The target was RecU, a bacterial enzyme that resolves Holliday junctions in DNA. The site on it was a mostly helical surface, rich in polar side chains and bordered by loops.

Target sequence: MATNEGKLFEEDFQKSAAKSSEKIFFTRIKDTFIPPDLRNRIRVTKNDFDCMMFARNHLFTIELKSTKQKSISFDESVIKQHQIDKLAEANTYEGVISGFIMNFREPENKVYFIHIEDFLKYQNIAQNQIKEHTYRSKVNKSSIPLAICEEIGIEIKGVKPKTRWKYRLIDFIAEAIKNKKTEV

The binder was a nanobody (VHH), starting from this sequence: QVQLVESGGGLVQPGGSLRLSCAASGRGFEYYQINWVRQPPGKGLEWVSGISAFDGSTTYADSVEGRFTIIRDNDKKMVYLQMTSLKTEDTAVYYCAKGFARDNLKRLKYEGQGTQVTVSS

Co-folded model of the target and the binder:
Amino acid sequence: MATNEGKLFEEDFQKSAAKSSEKIFFTRIKDTFIPPDLRNRIRVTKNDFDCMMFARNHLFTIELKSTKQKSISFDESVIKQHQIDKLAEANTYEGVISGFIMNFREPENKVYFIHIEDFLKYQNIAQNQIKEHTYRSKVNKSSIPLAICEEIGIEIKGVKPKTRWKYRLIDFIAEAIKNKKTEV
Amino acid sequence: QVQLVESGGGLVQPGGSLRLSCAASGRGFEYYQINWVRQPPGKGLEWVSGISAFDGSTTYADSVEGRFTIIRDNDKKMVYLQMTSLKTEDTAVYYCAKGFARDNLKRLKYEGQGTQVTVSS
């Protein structure tokens, strides 16, 4: 469910991609054709991703979440199981980086990319209440807290020169690609 | 996406052994915890065993611990349930399902028709 503030985050993110100094192809799947050369590499159905982004020979498949709370609930109304399933499937393809971009608007409008593998590891520990884990922050059975996102995610830094946020996407893109290449 | 199909059920005498198979198709099998659940005649579903995606850890219902072993082979996209010392109360249709919450069977997703295990003299 998108709020007015959630739509503003999506718009700010989209504009940041469009104004990047490095060329970033960005599209929202709901309103946009998927390029033919990518269709065979991703098993995508209608409304499976909020957006796709292509940069540095990598396809990012992304779900955007925005909240005024300090956690994002696993409740189906917030994070649908089919969204998780589609991100996981897409991530099995070479050159694809899939995950959530999580915006915690209060107090400082923090934004984190959570790779789908890291999300799934956290969800497994949280929902199964596994006691043996390495998270320094508190695990919550039913949500992914801001503190966990800070610990396991890639921060997407932004500035607000006037009334709208501008996000620095290139550093996040570079770090996500680096992390994929060093994955064992 | 990931689809699971059960096989290997049959008729066995009490004290016997049987190995159930759960074959996965589709991409991303390695990301999911896999569970066995069963439905005894005239009863609701009950969780039997689970195996974690990430650390391979296994969990079992009290009624089967020590008798059943869940095994996972990501290369072959298979999960097995090795059952030994079978009892008549193990009679059920067995399903494999992906999911993360053992205490909430409604959140487990399964699509197979299950495999019948019958333990009787």

Numbering runs sequentially along each chain and follows no antibody scheme. All the structures and binding effects here were computed, and none was measured.

In the starting model, the binder's Arg27, Tyr32 and Lys98 met the target between Asp85 and Tyr93. Its Gln33, Ser52, Phe54 and Phe100 met a second target stretch, from Glu117 to Asn128, and its Tyr31 reached both. Each variant was made from the best design so far, the incumbent, and compared with it. Changes always refer to binder residues.

Arg27→Gln gave a far poorer predicted binder. The arginine had hydrogen-bonded to both the backbone and side chain of target Thr92, while lying against Thr92 and Tyr93. Glutamine can also donate hydrogen bonds, but it is shorter and uncharged, and probably could not reproduce that arrangement. The variant could not be placed reliably on the target.

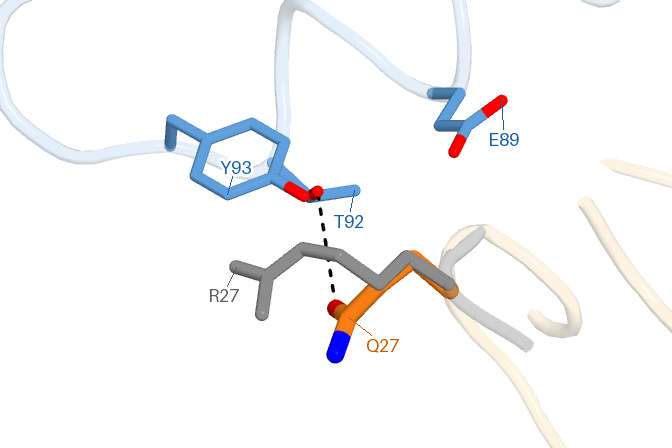
Arg27→Gln near target Glu89, Thr92 and Tyr93, with the old side chain in gray, the new one in orange and target residues in blue. Each close-up shows one of several predicted models, with close polar atoms joined by dashes; a bond that most other predictions lack is treated as absent in the text.

Phe54→Thr with Ala101→Thr was predicted to bind worse. Phe54 had rested against target Leu120, Lys121 and Asn124, whereas Ala101 had no consistent contact. Losing the ring's broad nonpolar surface seemed the likelier cause, but the changes came together and the new binding geometry was uncertain.

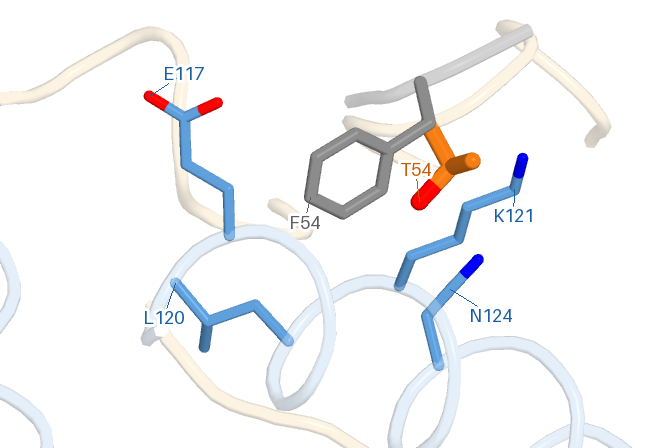
Phe54→Thr beside target Glu117, Leu120, Lys121 and Asn124.

With Arg27→His, the nanobody was expected to be a much weaker binder. No dependable model of the complex emerged. Histidine offers a flat surface and polar nitrogens, but it lacks arginine's reach and is mostly neutral, so it may have been unable to keep the hydrogen bonds to target Thr92.

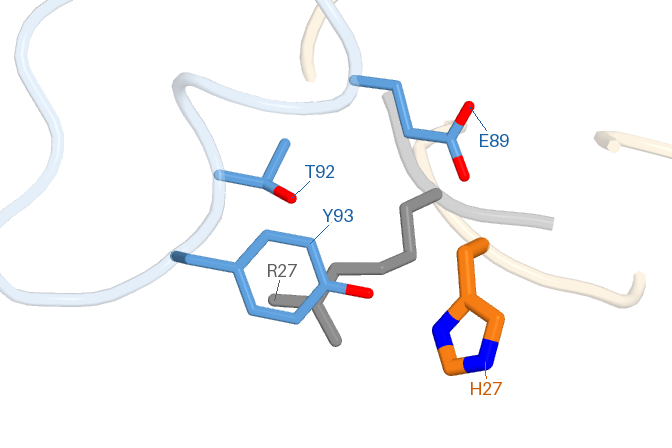
Arg27→His beside target Glu89, Thr92 and Tyr93.

Phe100→Glu was predicted to bind far worse. The ring had lain across target Gln123, Asn124 and Gln127, a reminder that polar side chains also offer methylene groups and flat amides for packing. Glutamate's position was unresolved, but it would presumably cover less of that patch and carry a charge that is costly to take out of water.

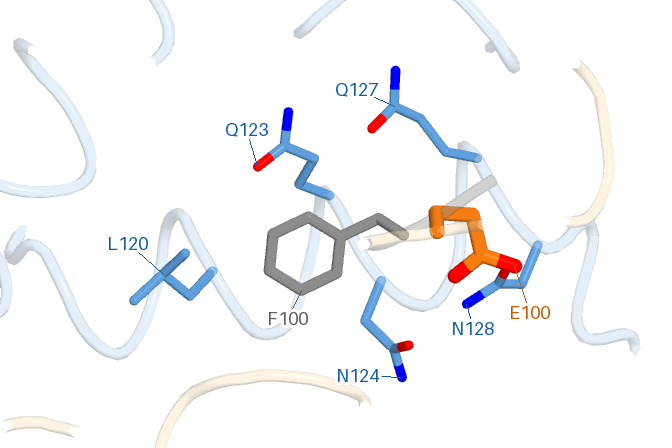
Phe100→Glu, overlaid on the earlier design's pose, with target Gln123, Asn124 and Gln127.

Combining Tyr31→Lys and Arg107→Asn made a much poorer predicted binder. Tyr31 had nestled among target Ala88, Thr92, Glu117 and Leu120 and hydrogen-bonded to Asn91 and Glu117. Arg107 had only grazed target Phe74. That contrast pointed toward the lost tyrosine, although neither change was isolated and the variant had no trustworthy placement.

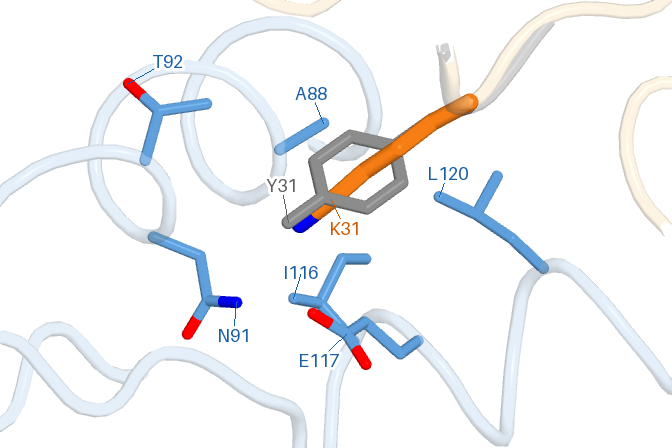
Tyr31→Lys, overlaid on the earlier design's pose, with target Ala88, Asn91, Thr92, Glu117 and Leu120.

Tyr31→Trp, on its own, was also expected to be a far weaker binder. Its contacts could not be established, but an aromatic ring evidently was not enough. Tryptophan is bulkier and has no hydroxyl, so it may have fitted poorly between the target helices or missed the bonds to target Asn91 and Glu117.

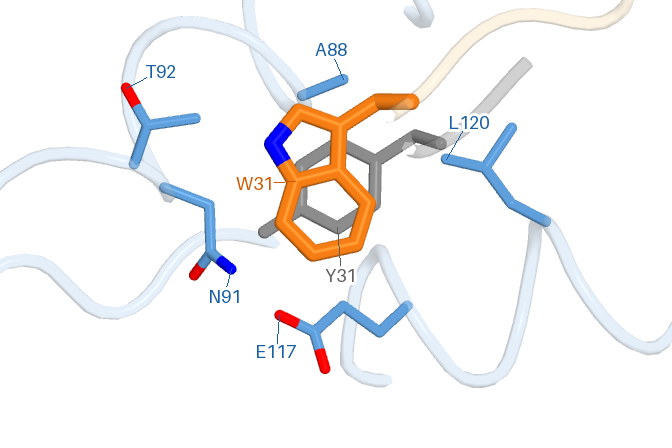
Tyr31→Trp among target Ala88, Asn91, Thr92, Glu117 and Leu120.

Glu30→Gln was predicted to bind better and replaced the starting design as the incumbent. The glutamate had only brushed target Thr92, and the glutamine made no lasting contact, so direct interactions did not explain the gain. Removing a negative charge near a partly acidic target surface was one possible reason.

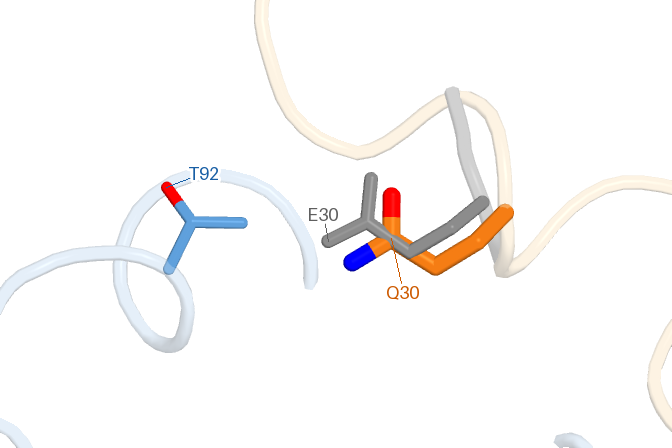
Glu30→Gln near target Thr92.

Phe54→Gln plus Phe100→Leu gave a poorer predicted binder than the new incumbent. At position 54, packing shifted from target Leu120 and Lys121 to Lys121 and Asn124. Leu100 still met target Gln123, Asn124 and Gln127, as the phenylalanine had. Either the lost nonpolar contact with Leu120 or a less complete fit by leucine could have been responsible, since touching the same residues need not mean covering them equally well.

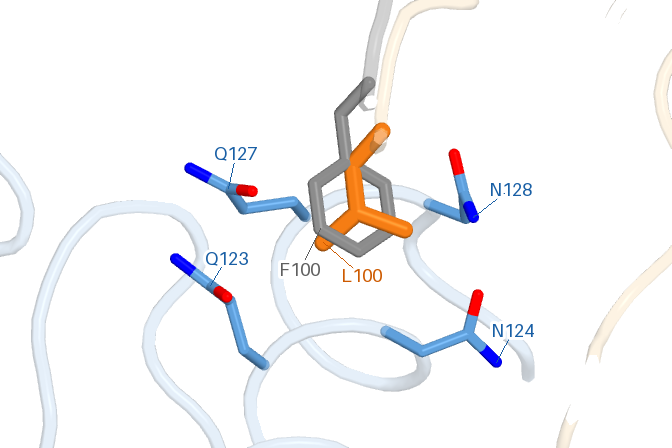
Phe100→Leu beside target Gln123, Asn124, Gln127 and Asn128.

The variant carrying Arg27→Tyr and Phe54→Gln was predicted to bind much worse. It gave up both the arginine bonded to target Thr92 and the ring against target Leu120 and Lys121, and its orientation was left in doubt. The earlier single changes at position 27 suggested that losing arginine mattered, but position 54 may have contributed too.

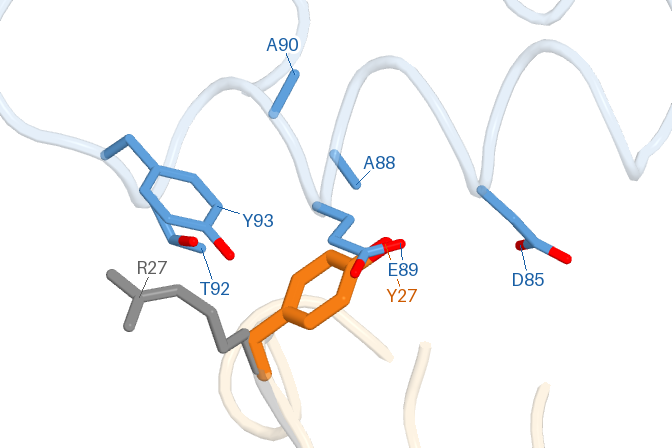
Arg27→Tyr, overlaid on the earlier design's pose, with target Glu89, Thr92 and Tyr93.

Ser52→Thr together with Asp55→Glu was expected to be a stronger binder, and both changes were carried forward. Ser52, hydrogen-bonded to target Asn124 at the start, only skimmed it in the incumbent. Thr52 made light contact with target Asn124, Asn128 and Ile130. Asp55 had brushed Asn124 and Ile130, while Glu55 had no regular partner. Threonine's extra methyl may have filled a little space, but such faint contacts could not assign the gain to either change.

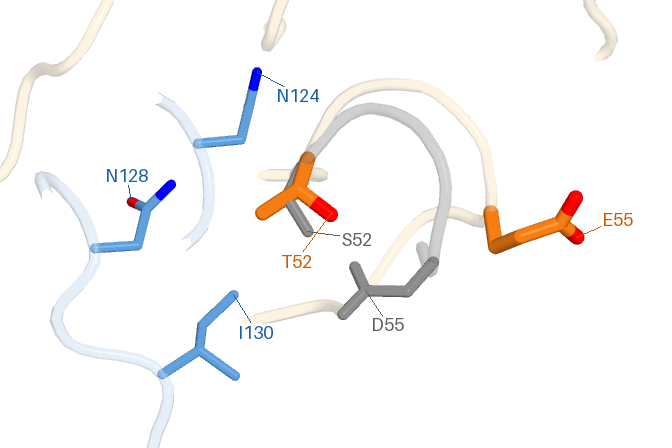
Ser52→Thr and Asp55→Glu near target Asn124, Asn128 and Ile130.

Adding Ser57→Tyr and Ala101→Pro produced a better predicted binder, which became the incumbent. Ser57 had scarcely reached target Ile130, whereas tyrosine lay against it and hydrogen-bonded to the backbone of target Glu132. Position 101 had no persistent contact before or after. Elsewhere, a salt bridge between binder Asp103 and target Lys141 disappeared. The tyrosine's hold on the target loop was a plausible explanation, though proline could also have helped by restricting its own loop's motion.

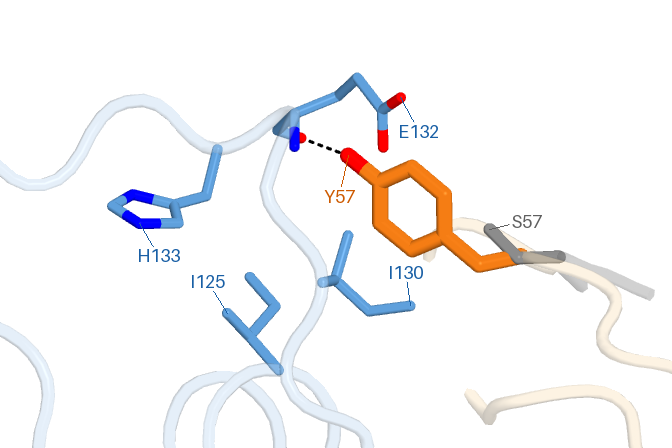
Ser57→Tyr beside target Ile125, Ile130, Glu132 and His133.

Arg102→Leu with Lys109→Asp was predicted to bind about as well as the incumbent, and was not kept. Leucine settled against target Gln127, which the arginine had only grazed. Neither residue at position 109 engaged the target consistently. The closer packing thus brought no net benefit in this pairing.

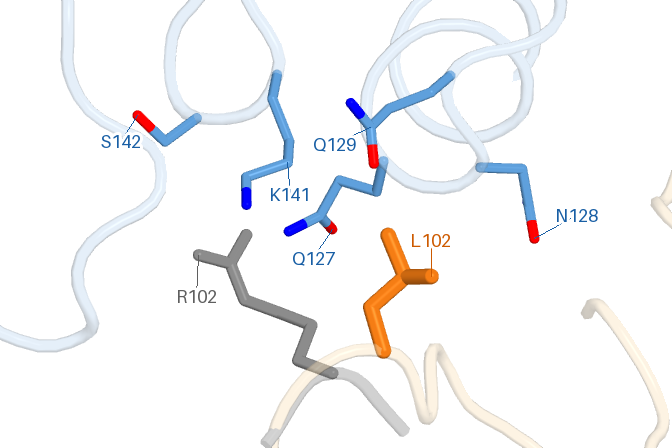
Arg102→Leu near target Gln127, Asn128 and Lys141.

Gly28→Ala and the reversion Pro101→Ala left predicted binding essentially unchanged, so the incumbent stayed. Gly28 had lightly touched target Thr92, while Ala28 sat against target Ala88. Position 101 still lacked a stable contact, but the salt bridge from binder Asp103 to target Lys141 returned. This suggested that neither the proline nor that bridge was decisive, although opposing effects could have cancelled.

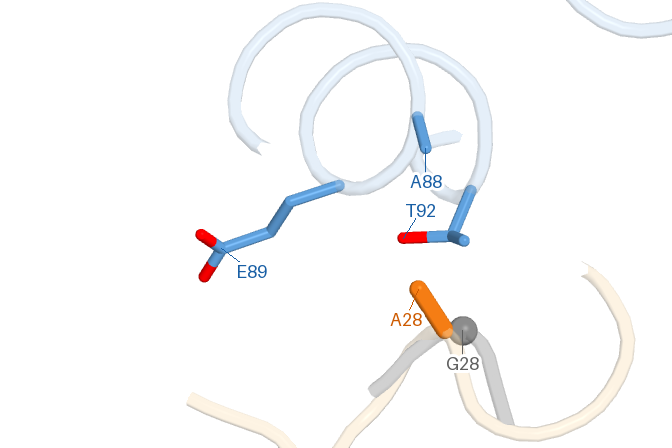
Gly28→Ala near target Ala88, Glu89 and Thr92.

With Gln33→Ser and Phe54→Arg, the design was expected to be a far weaker binder. Gln33 had hydrogen-bonded to target Asn128, and Phe54 in this incumbent had covered target Glu117, Leu120 and Lys121. Serine may have been too short for that bond, and arginine would have brought positive charge near Lys121. Without a reliable geometry, both ideas remained inferences.

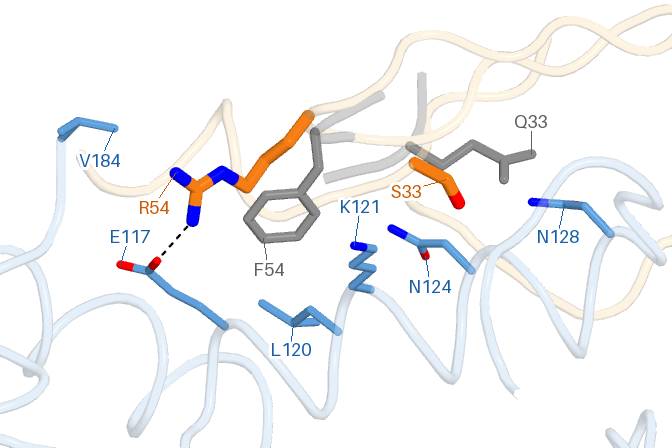
Phe54→Arg and Gln33→Ser with target Glu117, Leu120, Lys121, Asn124 and Asn128.

Ala53→Tyr paired with Phe100→Ser was a much poorer predicted binder. Ala53 had bonded to target Asn124 through its backbone, so a large side chain there might have crowded a close approach. Serine could hardly have replaced the ring spanning target Gln123, Asn124 and Gln127. The modelled complex was too uncertain to tell these effects apart.

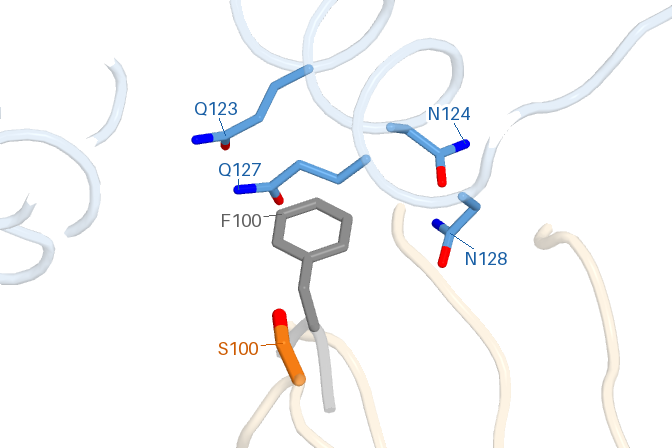
Phe100→Ser beside target Gln123, Asn124, Gln127 and Asn128.

Arg27→His with Thr52→Ile was predicted to bind worse. Histidine made only glancing contact with target Glu89, Thr92 and Tyr93, without arginine's hydrogen bonds. Packing at position 52 moved from target Asn124 to Asn128. The setback was smaller than for Arg27→His alone, but the incumbent had changed since then, so isoleucine could not be credited with softening it.

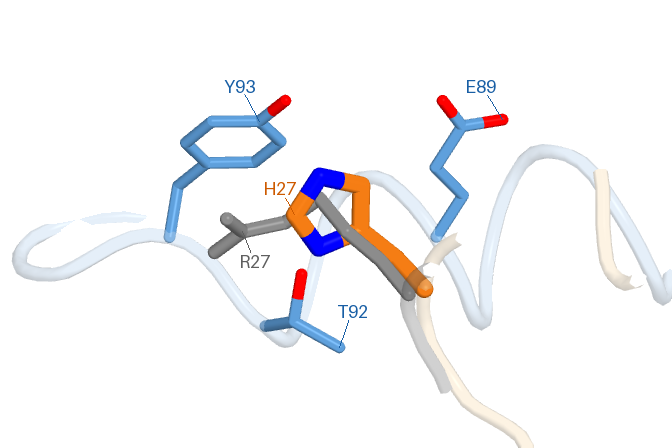
Arg27→His with target Glu89, Thr92 and Tyr93.

The best design overall carried Glu30→Gln, Ser52→Thr, Asp55→Glu, Ser57→Tyr and Ala101→Pro. It was predicted to bind far better than the start, and its interface was modelled with moderate confidence.

Its sequence: QVQLVESGGGLVQPGGSLRLSCAASGRGFQYYQINWVRQPPGKGLEWVSGITAFEGYTTYADSVEGRFTIIRDNDKKMVYLQMTSLKTEDTAVYYCAKGFPRDNLKRLKYEGQGTQVTVSS

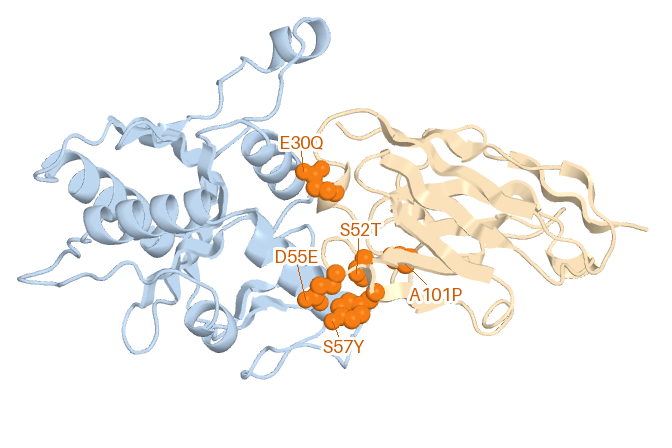
The whole final complex, with the target in pale blue, the binder in pale orange and side chains that differ from the start as orange spheres.

Against this target, the predictions favored aromatic side chains laid over the helices, supported by well-placed hydrogen bonds. The clearest preferences, each backed by a single change, were arginine at binder position 27 for target Thr92 and Tyr93, tyrosine at 31 to bridge target Asn91 and Glu117, and phenylalanine at 100 over target Gln123, Asn124 and Gln127.

Paired changes gave more tentative support to the binder's Phe54 against target Leu120 and Lys121, Gln33 reaching target Asn128, compact Thr52 and Ala53 beside target Asn124, and Tyr57 at the target's Ile130 and Glu132. Binder Tyr32 also bonded to target Asp85, but was never varied. At the edge of the interface, neutral glutamine was preferred to glutamate at position 30.

The models argued against replacing Arg27 with a shorter side chain or a ring, enlarging Tyr31 to tryptophan, and trading the phenylalanines at 54 and 100 for small, polar or charged residues. The predicted gains came from keeping those central residues and adjusting the positions around them.